# Reshaping a nanobody's interface with YbaQ

The target is YbaQ, a putative helix-turn-helix transcriptional regulator from Enterobacterales: METITAEPTTVGEMLNEEFLKPLNITQQQLAEAMKVSRKVIGQIVNNTRRLTVGEASQLAALFELDDDFWINVQAAHDRWEARKIISSQHFRPINILLNI

The starting binder is a 126-residue nanobody: QVQLVESGGGLVQAGGSLRLSCAASGRTKSIFITGWYRQAPGKQRELVAAIIYAGRTNYGDFVKGRFTISRGNAKNTVYLQMNSLSVEDTAVYYCAAQIYLDGVITFDDEDDYDYWGQGTQVTVSS

Backbone model:
Amino acid sequence: METITAEPTTVGEMLNEEFLKPLNITQQQLAEAMKVSRKVIGQIVNNTRRLTVGEASQLAALFELDDDFWINVQAAHDRWEARKIISSQHFRPINILLNI
Amino acid sequence: QVQLVESGGGLVQAGGSLRLSCAASGRTKSIFITGWYRQAPGKQRELVAAIIYAGRTNYGDFVKGRFTISRGNAKNTVYLQMNSLSVEDTAVYYCAAQIYLDGVITFDDEDDYDYWGQGTQVTVSS
């Protein structure tokens, strides 16, 4: 879709609103399970930290989801951001490859 | 990919109860939302209930607290407990699953459901 769509759920929103809150899991508990600091979990929830491949894999295993679930959540939002950037700006194709 | 098999349908008297089961097989860890739809003769298919993996639920307006969707201990099974049944609940009930979605989480758009079961008949007699 080349038109602007609604902003997809962020990684932080998905994790907090659809997993931690409904399952009554605290950020501290998740941090302990992932062997990271609570600060790292807070940054993920607040969307100030991108998931690494390792963190996305840990989350998928912990919640018994397909190993690419969290990778896809992050990518869906990235694709939306990219479409927004391109639609608001005019990038010229690289003509240097076509000049003789 | 994913196969869904419904069971638990049948004939029940008005005011009675039934419990439907949906068993998933195949790539079940890809399932994010499981839902129940129904279609009465001559009517459009409509959402009955849906559950996201972590337990958030959504119900069709007509349910009014009579039905409960839940996930079983085996996690590959989703149930629909149907109480206080009336003749208006007579329909074929389908289990459906969404794998991950790009965008806003939605429960009530059947085009978002990637896999469908064959359906189980529920008949409520007066």

The site centers on YbaQ's hydrophobic helix residues, including Met14, Phe19, Leu23 and Phe69. Around them lie acidic Glu18, Glu64 and Asp66, basic Arg79, and a loop running from Ala6 to Thr9.

All structures and binding effects here are computed, not measured. Numbering is sequential along each chain and follows no antibody scheme. Substitutions are always in the nanobody, whose binding loops are CDR1, CDR2 and CDR3.

## 1. Positions 100 and 104

CDR3 takes leucine in place of Tyr100 and isoleucine in place of Val104. The tyrosine rests on target Met14, Phe69, Asn72 and Val73, while the valine grazes target residues 6 to 8.

This design is predicted to outperform the start and becomes the running best. Leu100 keeps target Met14, Ile104 meets target Pro8, and binder Gly103 gains a backbone hydrogen bond to target Thr9. CDR3 may sit better, through either substitution or both.

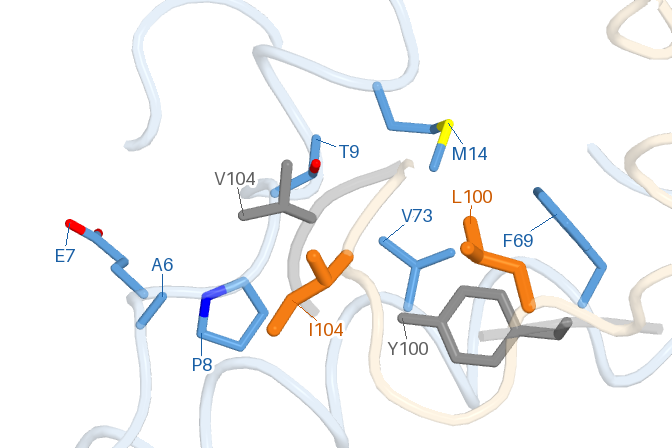
Leu100 and Ile104 near target Pro8 and Met14, with old side chains gray, new ones orange and target residues blue. Here and below, any dashes link polar atoms that lie close in one sampled model; the text goes by what most predictions agree on, which may be fewer bonds.

## 2. Position 56

CDR2 receives tyrosine in place of Arg56, which forms a salt bridge with target Glu18.

Predicted binding strength shrinks sharply, and no reliable pose emerges. The likely reason is that neutral tyrosine cannot replace the charge pairing.

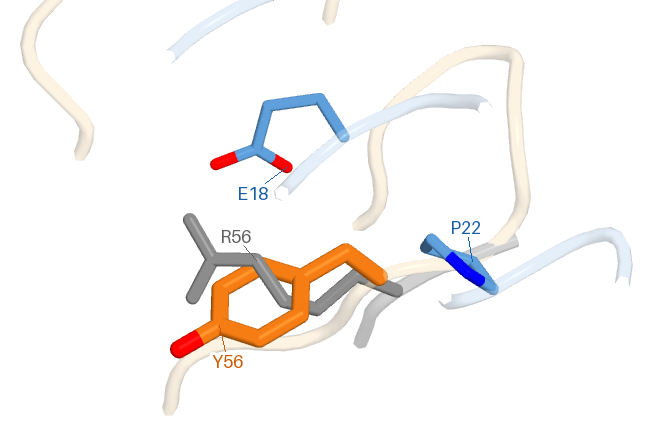
Tyrosine at 56, beside target Glu18 and Pro22.

## 3. Positions 32 and 103

This design has leucine in place of CDR1's Phe32 and glutamate in place of Gly103. The phenylalanine nestles against target Met14, Phe19 and Phe69, and the glycine's backbone bonds to target Thr9.

Modelled engagement fades greatly, leaving no dependable pose. Lost aromatic packing, crowding at 103 or both could be responsible.

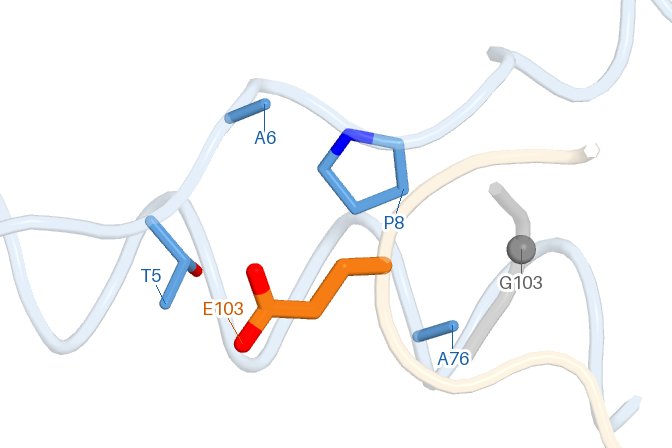
Glutamate at 103, overlaid on the earlier pose near target Pro8 and Ala76.

## 4. Position 53

Lysine goes in place of CDR2's Tyr53, which touches target Phe19, Phe63 and Leu65 and hydrogen-bonds to Phe63's backbone.

The predicted association seems to hold, and the running best is unchanged. Lys53 lies against target Phe19 and Leu65 and bonds to Glu64's backbone. Its long carbon chain and polar tip apparently cover much of tyrosine's role.

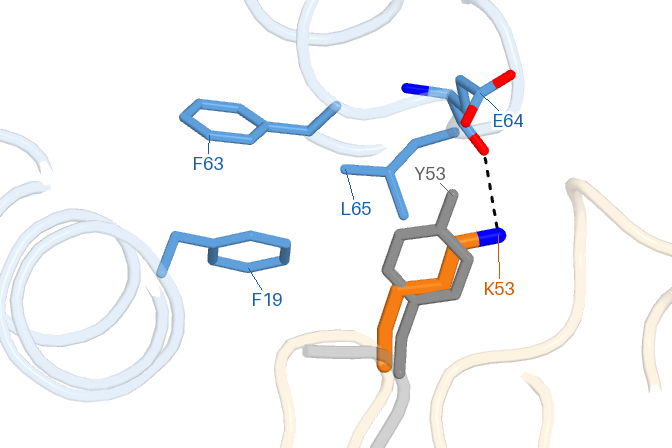
Lysine at 53, with target Phe19, Glu64 and Leu65.

## 5. Positions 52, 53 and 105

The substitutions are tyrosine in place of Ile52, tryptophan in place of Tyr53 and histidine in place of Ile105. Ile52 skims target Glu18, CDR3's Ile105 presses on it, and Tyr53 covers the target's Phe19 patch.

The variant is predicted to engage far less strongly than the running best. Tyr52 meets target Glu18, Trp53 retains Phe19 and Leu65, and His105 touches target Met14 and bonds to Thr9. Binder Gly103 loses its Thr9 bonds and framework Lys75 its salt bridge to target Glu64, losses that may outweigh the gains.

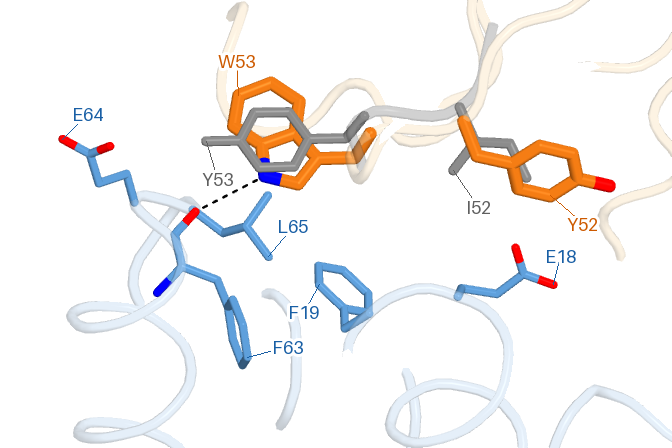
Tyr52 and Trp53, with target Glu18, Phe19 and Leu65.

## 6. Positions 54, 100 and 103

Here valine stands in place of Ala54, tyrosine in place of Leu100 and alanine in place of Gly103. The old residues contact target Leu23, Met14 and Thr9, respectively.

The running best is expected to remain much the better binder. The variant finds no convincing pose. Every substitution adds bulk, so crowding is plausible, but its source is unclear.

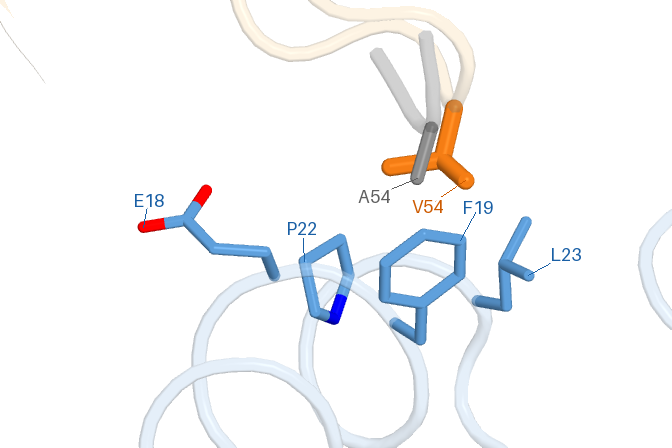
Valine at 54, near target Phe19 and Leu23.

## 7. Positions 53, 54 and 100

This design puts tryptophan in place of Tyr53, tyrosine in place of Ala54 and phenylalanine in place of Leu100. The outgoing residues lie on the target's Phe19 patch, Leu23 and Met14, respectively.

Computed binding strength drops. Yet all the new rings find target partners, with Trp53 and Tyr54 on Leu23 and Phe100 on Met14, Phe69 and Val73. The contacts do not explain the decline.

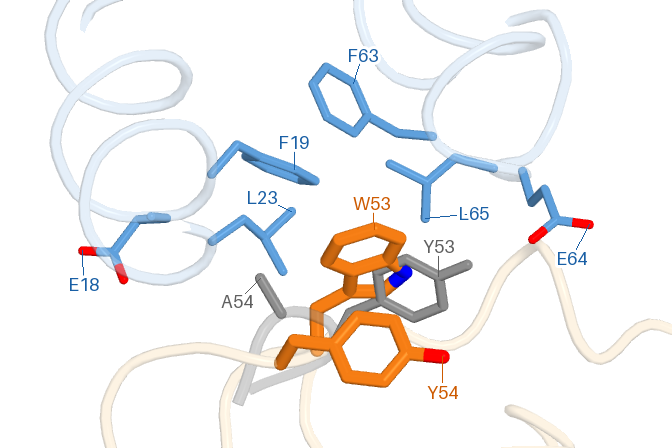
Trp53 and Tyr54, with target Phe19, Leu23 and Phe63.

## 8. Position 52

Valine goes in place of Ile52, which only brushes target Glu18.

Predicted engagement intensifies, making this the running best. Val52 also barely reaches Glu18, but binder Ile105 now contacts target Met14. The shorter side chain may let neighboring residues settle.

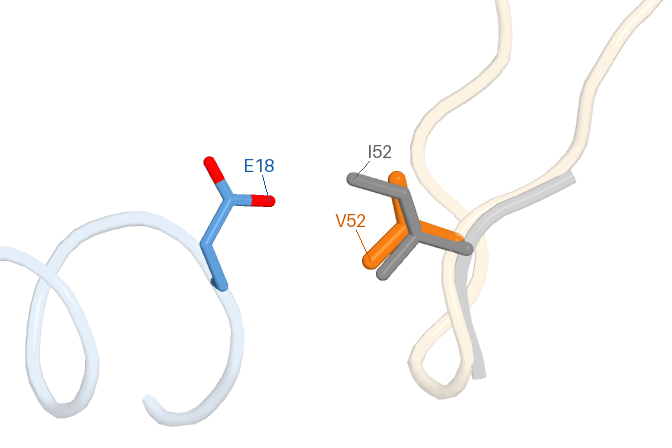
Valine at 52, beside target Glu18.

## 9. Position 54

Next comes glycine in place of Ala54, whose methyl group rests on target Phe19 and Leu23.

The modelled association seems steady, so the running best stays. Gly54 hardly touches the target, and binder Ile105 loses target Met14. These contacts appear dispensable here.

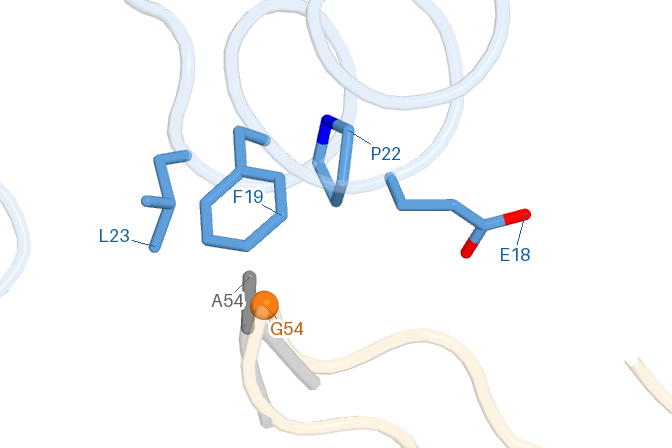
Glycine at 54, near target Phe19 and Leu23.

## 10. Positions 52 and 56

CDR2 takes leucine in place of Val52 and glutamine in place of Arg56. The valine grazes target Glu18, while the arginine pairs with its charge.

This variant is predicted to engage far more weakly than the running best, with no trustworthy pose. As in design 2, the missing positive charge is a likely cause, though leucine may contribute.

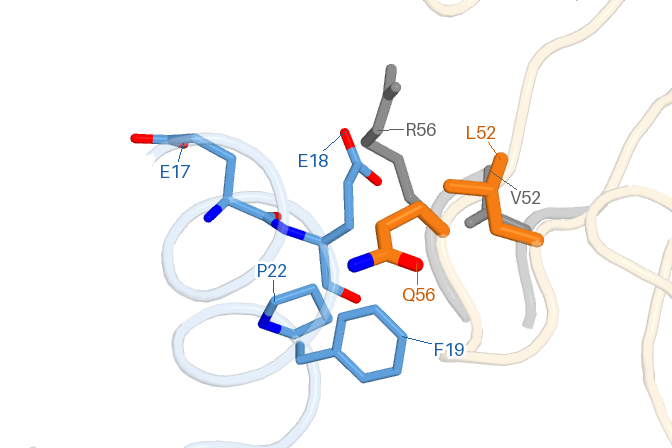
Leu52 and Gln56, overlaid on the earlier pose near target Glu18.

## 11. Position 103

Asparagine goes in place of Gly103, which bonds backbone to backbone with target Thr9.

The running best is expected to remain the better binder. Asn103 keeps the Thr9 bonds and adds contacts with target Pro8, Val73 and Ala76, so contacts alone give no explanation. Perhaps a side chain here strains the loop.

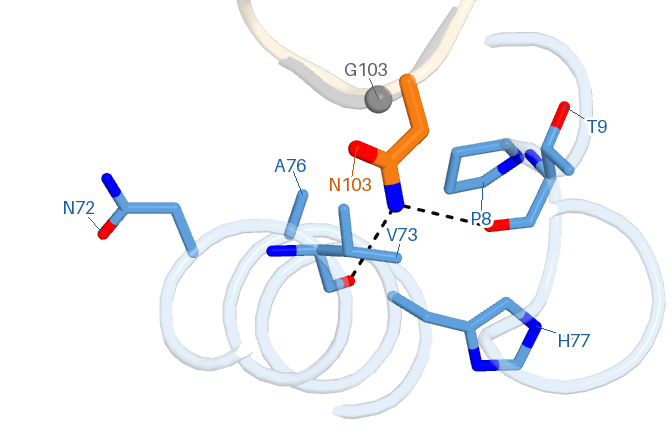
Asparagine at 103, among target Pro8, Thr9, Val73 and Ala76.

## 12. Positions 53, 54 and 101

This design combines lysine in place of Tyr53, glycine in place of Ala54 and lysine in place of Leu101. Tyr53 and Ala54 share the target's Phe19 patch, and CDR3's Leu101 skims target Ala76 and Arg79.

Predicted binding strength grows, giving a new running best. Lys53 repeats its design 4 contacts, Gly54 makes only glancing ones, and Lys101 has no steady partner. Binder Leu100 gains packing against target Met14 and Phe69, while binder Arg27 loses its salt bridge to target Asp66. Extra positive charge may suit this acidic target. The substitutions at 53 and 54 are each neutral alone, which suggests either Lys101 or a combined effect.

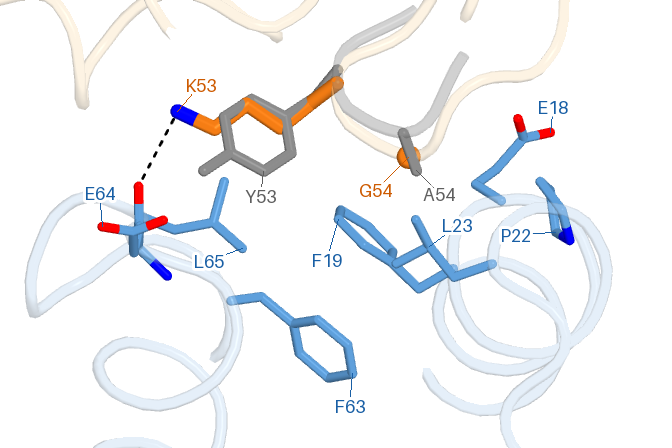
Lys53 and Gly54, with target Phe19, Leu23 and Glu64.

## 13. Position 32

Leucine goes in place of Phe32, whose ring spans target Met14, Phe19 and Phe69.

Modelled engagement fades. Leu32 reaches only Phe69, and binder Leu100 loses target Met14. Leucine is hydrophobic too, but probably too small to bridge this patch.

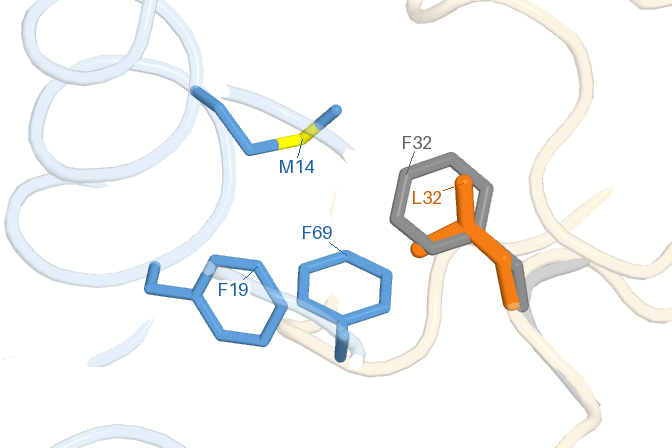
Leucine at 32, with target Met14, Phe19 and Phe69.

## 14. Positions 54 and 100

Alanine returns in place of Gly54, and tyrosine in place of Leu100. The glycine skims the target around Phe19, and the leucine rests on target Met14 and Phe69.

The predicted association seems to deteriorate, although Ala54 regains target Phe19 and Leu23 and Tyr100 adds target Asn72 and Val73. The contacts do not show why. Since alanine and glycine tie in design 9, tyrosine is the likelier cause.

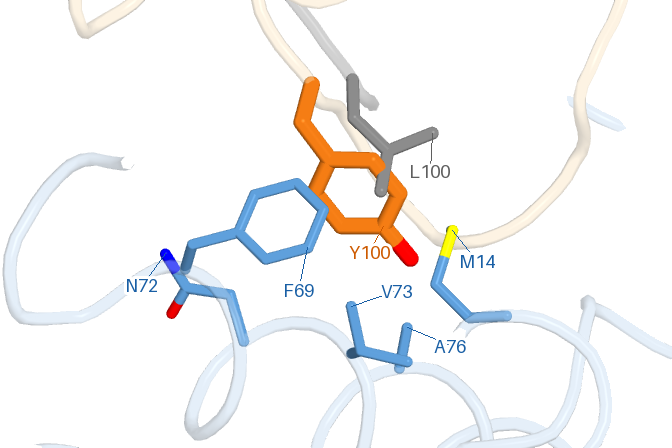
Tyrosine at 100, with target Met14, Phe69, Asn72 and Val73.

## 15. Position 102

CDR3 receives valine in place of Asp102, the salt-bridge partner of target Arg79.

The variant is computed to engage less strongly than the running best. Val102 merely grazes target Pro8 and Ala76, probably a poor trade for the charge pair.

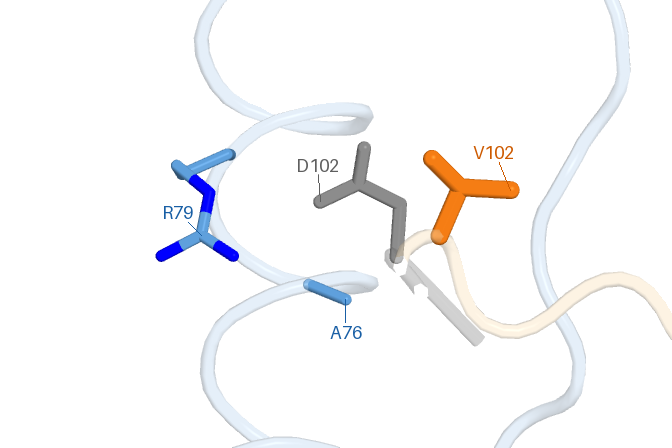
Valine at 102, near target Ala76 and Arg79.

## 16. Positions 56 and 100

This design has tyrosine in place of Arg56 and arginine in place of Leu100. Arg56 pairs with target Glu18, and Leu100 lies against target Met14 and Phe69.

The running best is predicted to be the better binder by far, and the variant has no reliable pose. Tyr56 alone does similar damage in design 2, so the cost of a charge at 100 cannot be separated out.

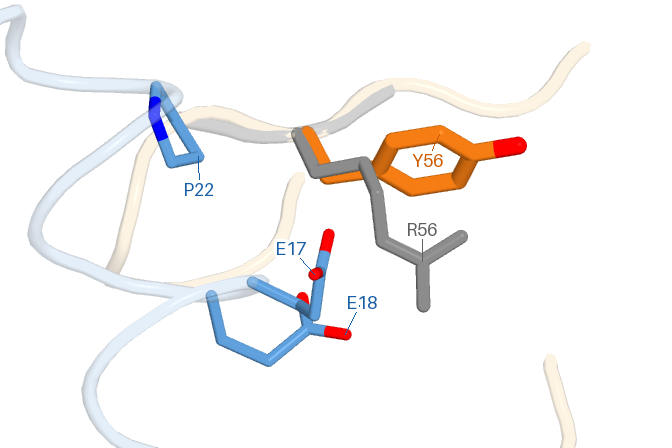
Tyrosine at 56, overlaid on the earlier pose near target Glu17, Glu18 and Pro22.

## The resulting nanobody

Design 12 is the overall best, predicted to bind far better than the start, with a confidently modelled interface. It carries Val52, Lys53, Gly54, Leu100, Lys101 and Ile104.

Its sequence is: QVQLVESGGGLVQAGGSLRLSCAASGRTKSIFITGWYRQAPGKQRELVAAIVKGGRTNYGDFVKGRFTISRGNAKNTVYLQMNSLSVEDTAVYYCAAQILKDGIITFDDEDDYDYWGQGTQVTVSS

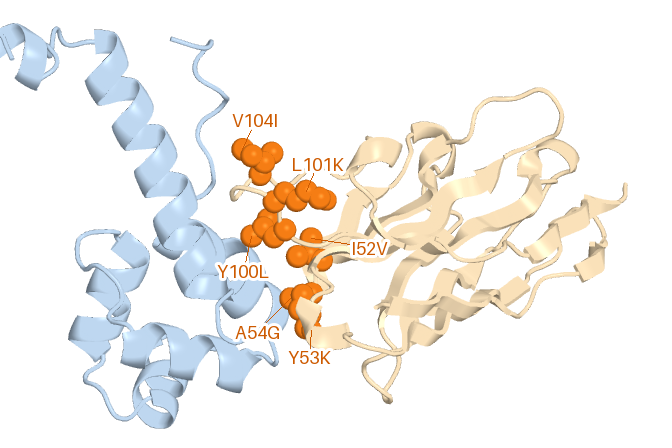
The final complex, with YbaQ pale blue, the nanobody pale orange and side chains that differ from the start as orange spheres.

## What YbaQ wants from a binder

The predictions favor a hydrophobic center, with binder Phe32 spanning target Met14, Phe19 and Phe69 and a leucine at 100 alongside. Around it they favor charge pairs: binder Arg56 with target Glu18, and binder Asp102 with target Arg79. Glycine suits position 103, where the backbone bonds to target Thr9, next to binder Ile104 on target Pro8. Position 53 accepts tyrosine or lysine, each offering a nonpolar body and a hydrogen-bonding tip. Small residues fare best nearby, with valine at 52 and glycine or alanine at 54.

The predictions argue against removing either salt bridge, especially Arg56's, shrinking Phe32 or adding a side chain at 103. Designs with larger residues at 52, 54 or 100 also lose ground, though mostly alongside other substitutions. On this surface, extra contacts alone do not ensure stronger predicted binding.